Researcher: The target is FlaF, a bacterial flagellar protein. What is the site like, and how does the nanobody meet it?

Target sequence: MQEATDAYTKVGKITRTPRDLEASLLLKAASQLQSIKDNWGSESEKLEEALLYNRKLWTIFMSTITQADNPMPIDVKNNIASLGAFVLHQTLVVQNGPGTSDMLTSLISINRELAAGLHASAA

Starting nanobody: EVQLVESGGGLVQPGGSLRLSCVGSGRTSDILSRGWYRQAPGQEPEFLARIIVDGDIEYADSVKGRFTISRDLAKSTVYLQMDYLKPEDTAVYYCNAELFLSGAEAWGQGTQVTVSS

Here is the predicted structure of the unmutated complex.
């Protein structure tokens, strides 16, 4: 049973695995937040959209790892769950009163670190 | 589970157009990407296009500029508009969905497209 699945993986023109796609989404979210952090006074209007993008992504991650048929190792699932709980909480804190640009730092670094882990497992 | 059903295939003359539809049902909230592939008899399957959950779109070089992928989120439907069709586009076209962080995929049963001079 190697028809469509083998085609997807063998076509070479699609070099990005699902883990590479997941990592790229995390990096896109991190890049949006980094730009706002670096341009705090001039890009604050973009903050809500960037937070929403990141929250939607992490909400999906949390939902997916709780599915009974998800094959990821339990220690990876627990780590993603812990990171996701923090990300969702920190997003709410920023939305209720952003204060300073430093509040974005942990969101950015968590996304970059998870993306790096996903790329490593894809290789 | 996600289930996918393609429609819109048929016979068309060279230079013509077709629009394929792929309706999804079931648990569609966890989808990482929706895409289109094709396979002609005796050929290896070929990636054509996909939409990633955030709206980014990727095309194979062989169809870029002729094929357009789009979606209707309310209907859980993905479309492939195929323009300037050539005899070499003759194949069974499949839609596909890949789920987040699981490696699981859903495939439709395919729809035949025949471009005949």
């Amino acid at each position: 049973m190697q028809e469509a699945t083998d085609a997807y993986t063998k076509v070479g023109k699609i070099t990005r695995t699902p883990r590479d796609l997941e990592a790229s989404l995390l990096l896109k979210a991190a890049s949006q937040l980094q730009s706002i952090k670096d341009n705090w006074g001039s890009e604050s209007e973009k903050l809500e959209e960037a937070l929403l993008y990141n929250r939607k992504l992490w909400t999906i991650f949390m939902s997916t790892i709780t599915q009974a048929d998800n094959p990821m190792p339990i220690d990876v699932k627990n780590n993603i769950a812990s990171l996701g709980a923090f990300v969702l909480h920190q997003t709410l804190v920023v939305q209720n009163g952003p204060g300073t640009s430093d509040m974005l730092t942990s969101l950015i670094s968590i996304n970059r670190e998870l993306a790096a882990g996903l790329h490593a497992s894809a290789a | 589970e996600v289930q996918l059903v393609e429609s819109g295939g048929g016979l068309v003359q060279p230079g013509g157009s077709l629009r394929l539809s792929c309706v999804g049902s079931g648990r569609t909230s966890d989808i990482l990407s929706r895409g289109w592939y094709r396979q002609a008899p005796g050929q290896e399957p070929e990636f054509l296009a996909r939409i990633i959950v955030d709206g980014d779109i990727e095309y194979a070089d062989s169809v870029k500029g002729r094929f357009t992928i789009s979606r209707d989120l309310a209907k859980s439907t993905v479309y492939l508009q195929m323009d300037y069709l050539k005899p070499e586009d003759t194949a069974v076209y499949y839609c596909n969905a890949e789920l987040f962080l699981s490696g699981a995929e859903a495939w439709g049963q395919g729809t035949q497209v025949t471009v005949s001079s």

Modeller: The site is mostly helical, with a hydrophobic patch of Leu21, Leu25, Leu57, Ile60 and Phe61 bordered by charged Arg16, Glu22 and Lys28. The nanobody covers it with Leu32 in CDR1, Ile52 in CDR2, and Phe100 and Leu101 in CDR3. Numbering runs sequentially along each chain, without an antibody scheme. All structures and outcomes here are computed, so experiments could tell a different story.

Researcher: What happens with Val53 to Tyr plus Asp56 to Glu, in CDR2?

Modeller: Predicted affinity increases greatly, making this the best design so far. Val53 only grazes target Leu25, whereas tyrosine rests against both Leu25 and Ile60. The salt bridge from binder position 56 moves from target Lys28 to Arg16. The ring plausibly covers more hydrophobic surface, but this mutant cannot separate the substitutions.

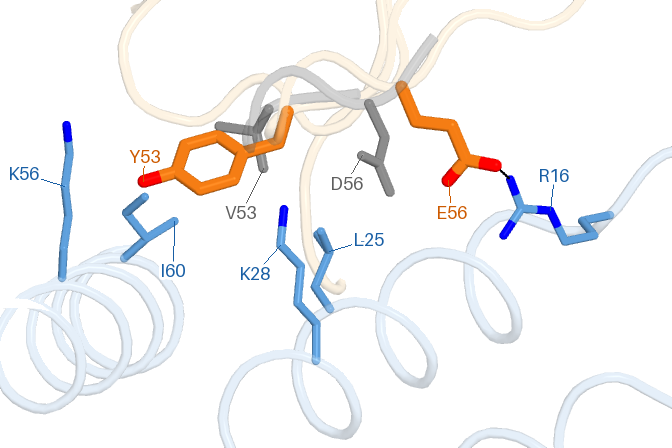
Val53 to Tyr and Asp56 to Glu, with old side chains gray, new ones orange, and target residues including Arg16, Leu25, Lys28 and Ile60 blue. Here and below, any dashes link polar atoms that lie close in one sampled model; the discussion ignores those that don't recur across predictions.

Researcher: Building on that, Asp54 to Glu in CDR2 with Leu101 to Phe in CDR3?

Modeller: The calculation strongly disfavors the pair. Either acid at 54 pairs with target Lys28. Phe101 keeps leucine's contacts and adds target Thr64, Ile80 and Leu118. Crowding is possible, but the contacts do not explain the loss.

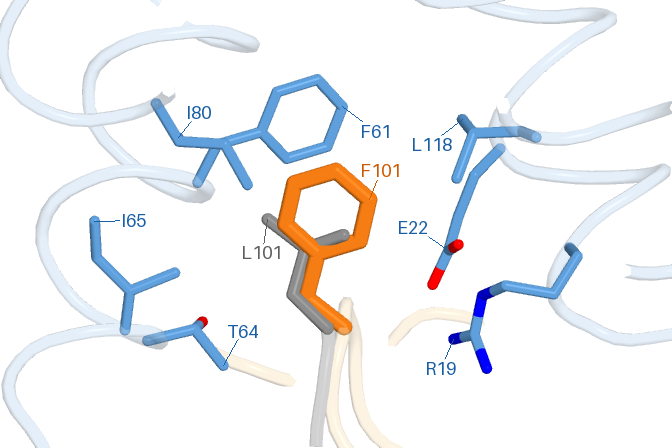
Leu101 to Phe beside target Phe61, Thr64, Ile80 and Leu118.

Researcher: And Arg27 to Lys, in CDR1?

Modeller: Predicted affinity is essentially unchanged, so arginine stays. Lysine gives up the hydrogen bond to target Gln67, but binder Asp30 forms one instead, perhaps compensating.

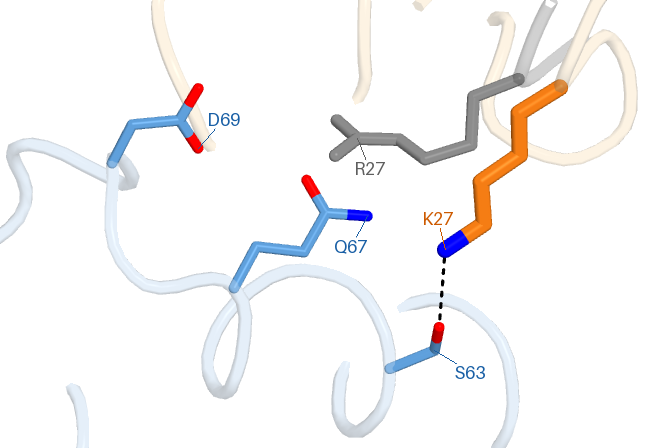
Arg27 to Lys near target Ser63, Gln67 and Asp69.

Researcher: What about the binder's Tyr53 to Arg?

Modeller: That mutant is much less likely to bind, by the model. Arginine still reaches target Ile60 but loses Leu25. A flexible, charged side chain probably covers this nonpolar surface less well than a ring.

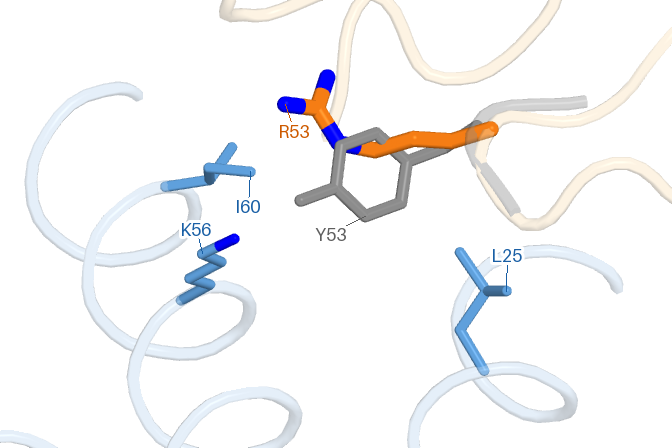
Binder Tyr53 to Arg with target Leu25, Lys56 and Ile60.

Researcher: Arg50 to Glu in CDR2, together with Leu101 to Ile?

Modeller: Predicted affinity decreases sharply. Arg50 lies against target Leu21 and hydrogen-bonds to the backbone of target Arg16, despite their like charges. Glutamate trades these contacts for a salt bridge with target Lys13. Ile101, branched nearer its backbone, loses packing against target Glu22 and the backbone hydrogen bond to Asn70. Either substitution could be responsible.

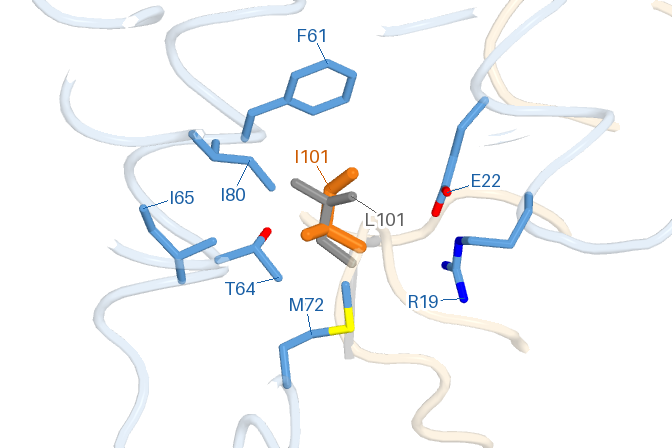
Leu101 to Ile among target Glu22, Phe61 and Met72.

Researcher: How does Phe100 to Ile fare, in CDR3?

Modeller: It is heavily disfavored by the calculation. Phenylalanine spans target Glu22, Leu25, Leu57, Ile60 and Phe61, while isoleucine reaches only Ile60 and Phe61. It seems too small to fill this central space.

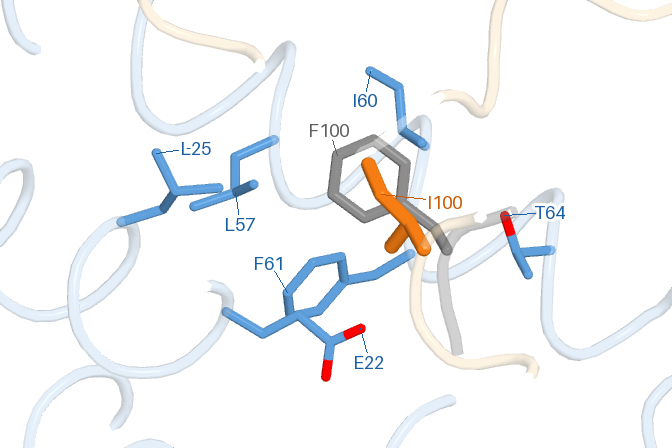
Phe100 to Ile facing target Leu25, Leu57, Ile60 and Phe61.

Researcher: And Ile52 to Asn, in CDR2?

Modeller: Predicted affinity decreases. Both residues touch target Leu21, but a polar amide is presumably a poorer partner for leucine. Nearby, binder Arg50 and Glu56 lose their bonds to target Arg16.

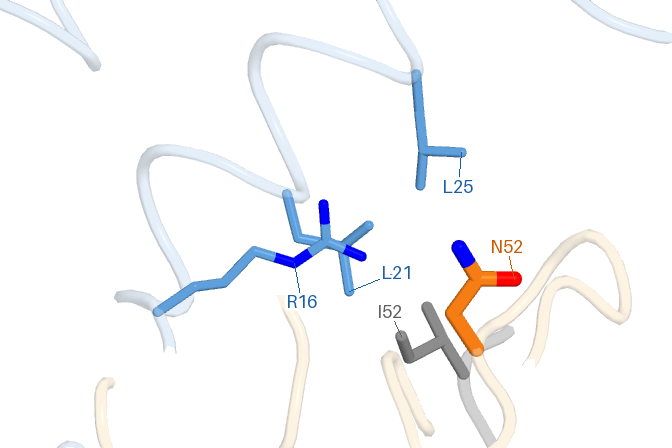
Ile52 to Asn near target Arg16, Leu21 and Leu25.

Researcher: Suppose Arg50 to Glu comes with Asp54 to Leu?

Modeller: By the model, binding becomes far less likely. Glu50 forms a salt bridge with target Arg16, but arginine's backbone bond and packing are gone. Leu54 leaves target Leu25 and Lys28 for the target's Tyr53 and Lys56, and the nanobody shifts position. Relieving the charge repulsion apparently does not make up for these combined changes.

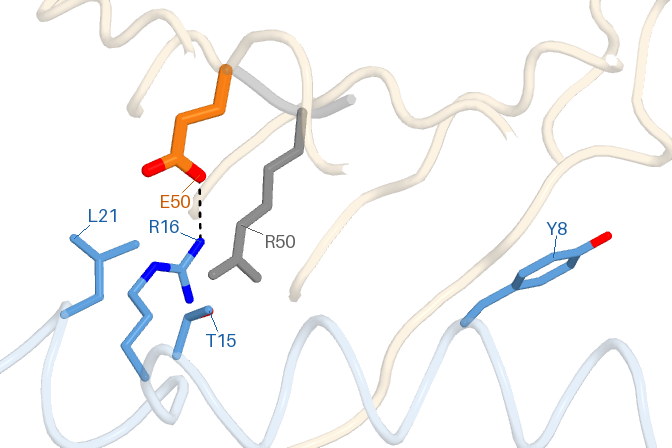
Arg50 to Glu beside target Thr15, Arg16 and Leu21.

Researcher: What does Phe100 to Tyr do?

Modeller: Predicted affinity decreases steeply. The ring keeps target Leu57, Ile60 and Phe61 and adds Thr64, but loses Glu22 and Leu25. The extra hydroxyl may be hard to accommodate in this largely nonpolar space.

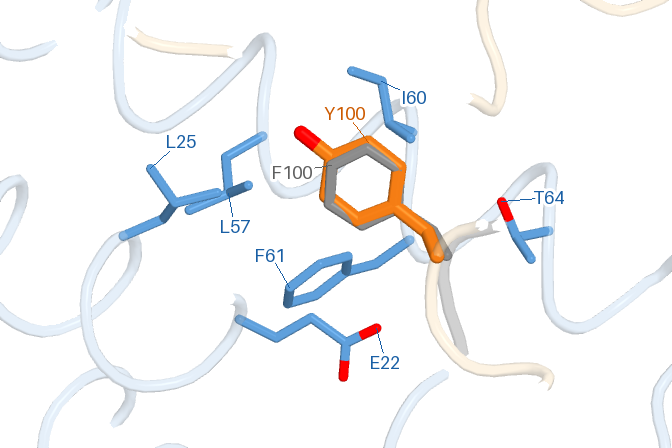
Phe100 to Tyr among target Glu22, Leu25, Phe61 and Thr64.

Researcher: And Ser33 to Tyr, in CDR1?

Modeller: The calculation favors it, and it becomes the best design so far. Neither side chain does more than brush target Leu21, so direct contact does not explain the gain. The effect may be indirect, since binder Asp30 now meets target Ile60 and binder Glu98 meets target Pro18.

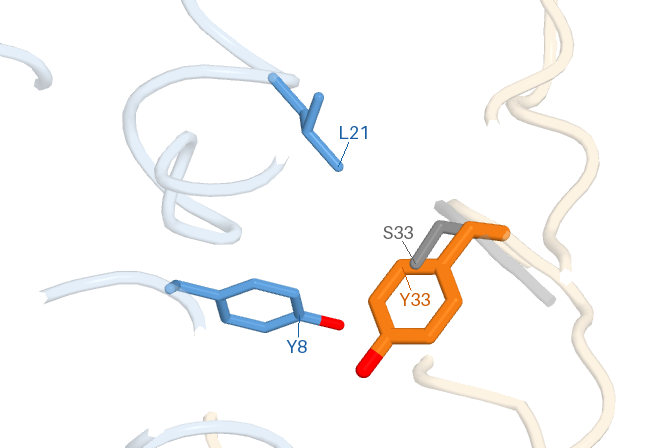
Ser33 to Tyr with target Tyr8 and Leu21.

Researcher: From there, the binder's Tyr33 to Phe with Tyr53 to Val?

Modeller: This mutant is far less likely to bind, by the model. Phe33 settles against target Leu21, but Val53 loses target Leu57 and Ile60 and scarcely reaches Leu25. Lost hydrophobic coverage is a plausible cause, though the pair alone cannot establish that.

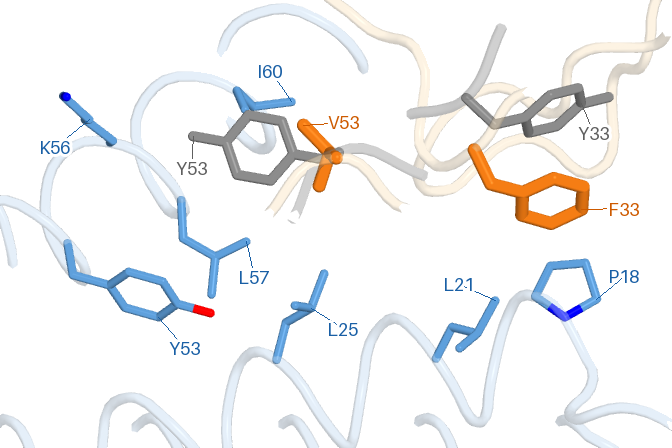
Binder Tyr33 to Phe and Tyr53 to Val near target Leu21, Leu25, Leu57 and Ile60.

Researcher: What about Leu32 to Tyr in CDR1 and Glu98 to Gly in CDR3?

Modeller: Together they are strongly disfavored by the calculation. Tyr32 retains target Pro18, Leu21 and Glu22, adding Leu25 and a hydrogen bond to the Pro18 backbone. Gly98 loses glutamate's contact with that proline. The nanobody shifts, and its Tyr53 and Asp54 leave target Leu25. The larger ring may displace its neighbors, or glycine may loosen CDR3.

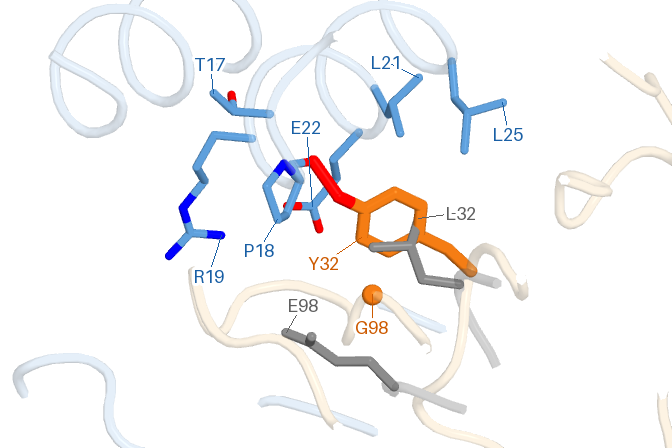
Leu32 to Tyr and Glu98 to Gly beside target Pro18, Leu21, Glu22 and Leu25.

Researcher: And the binder's Tyr53 to Val by itself?

Modeller: Predicted affinity decreases greatly. Packing against target Leu25, Leu57 and Ile60 again dwindles to a faint touch on Leu25. This isolates the tyrosine's importance and suggests that valine is too short to span the patch.

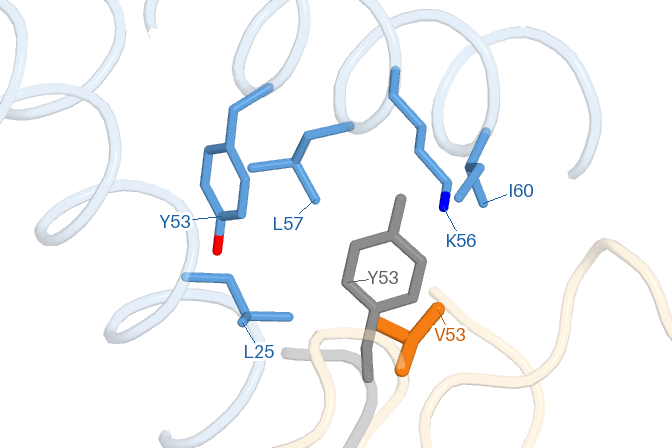
Binder Tyr53 to Val facing target Leu25, Leu57 and Ile60.

Researcher: How about Asp30 to Leu, in CDR1?

Modeller: The calculation has no clear preference, so aspartate stays. Leucine keeps the contact with target Ile60 and adds Thr64, which apparently brings little on its own.

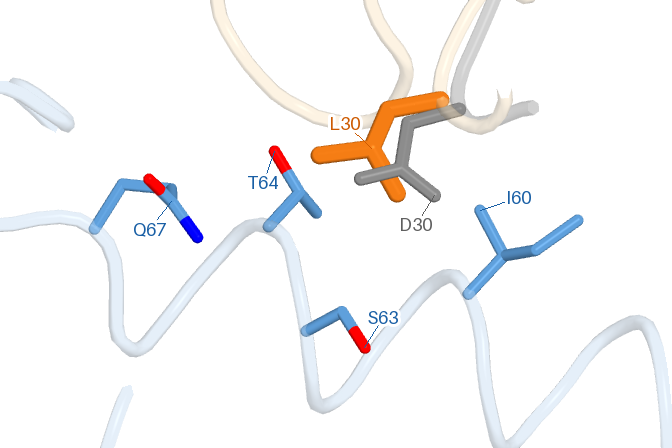
Asp30 to Leu near target Ile60 and Thr64.

Researcher: And Asp30 to Leu combined with Ala104 to Leu, in CDR3?

Modeller: Predicted affinity increases, and both enter the best design so far. Leu30 extends beyond target Ile60 to Thr64 and Gln67. Where Ala104 makes no lasting contact, leucine reaches Asp69 and Pro71 in a target loop. Comparison with the previous mutant points to Leu104, though it may need Leu30 alongside it.

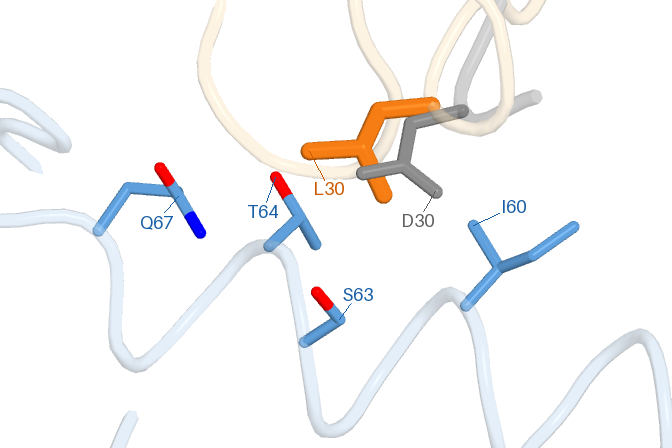
Asp30 to Leu with target Ile60, Ser63, Thr64 and Gln67.

Researcher: What does Tyr59 to Trp do, in CDR2?

Modeller: Binding is about equally likely, by the model, and tyrosine is retained. Either ring only skims target Lys13, suggesting that this position is peripheral.

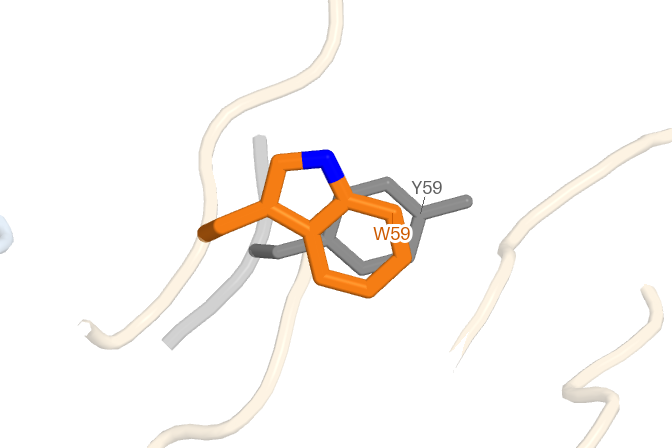
Tyr59 to Trp, with no target residue close enough to be drawn.

Researcher: Which design is best overall?

Modeller: The one carrying Asp30 to Leu, Ser33 to Tyr, Val53 to Tyr, Asp56 to Glu and Ala104 to Leu. The calculation strongly favors it over the start, and its interface is predicted with confidence.

Final sequence: EVQLVESGGGLVQPGGSLRLSCVGSGRTSLILYRGWYRQAPGQEPEFLARIIYDGEIEYADSVKGRFTISRDLAKSTVYLQMDYLKPEDTAVYYCNAELFLSGLEAWGQGTQVTVSS

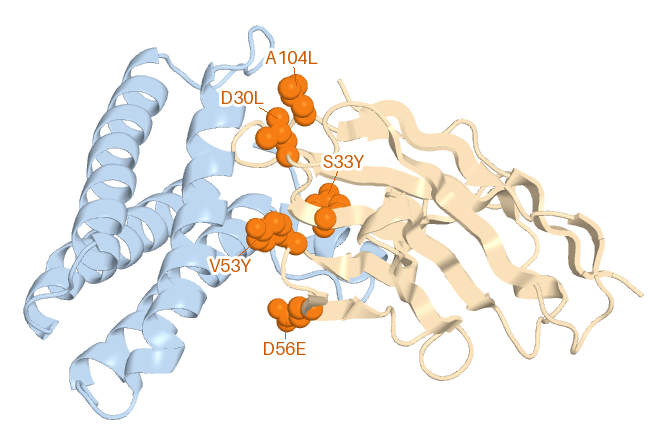
The whole final complex, with the target pale blue, the binder pale orange, and side chains that differ from the start as orange spheres.

Researcher: So what does this target want from a binder?

Modeller: The predictions favor well-fitted coverage of the hydrophobic patch, especially by the binder's Phe100 and Tyr53, supported by Leu32, Ile52 and Leu101. They also favor Tyr33, perhaps indirectly, and Leu104 against the target's Pro71 loop, with Leu30 present.

Around that core, the favored design pairs Asp54 with target Lys28, and Glu56 and Glu58 with target Arg16, whose backbone also bonds to binder Arg50.

The predictions argue against valine or arginine at binder position 53, isoleucine or tyrosine at 100, and asparagine at 52. Substitutions at 32, 50, 54, 98 and 101 are disfavored in pairs, so their individual costs remain uncertain. Extra contacts or a new salt bridge do not reliably raise predicted affinity, and each needs weighing against what the rest of the interface loses.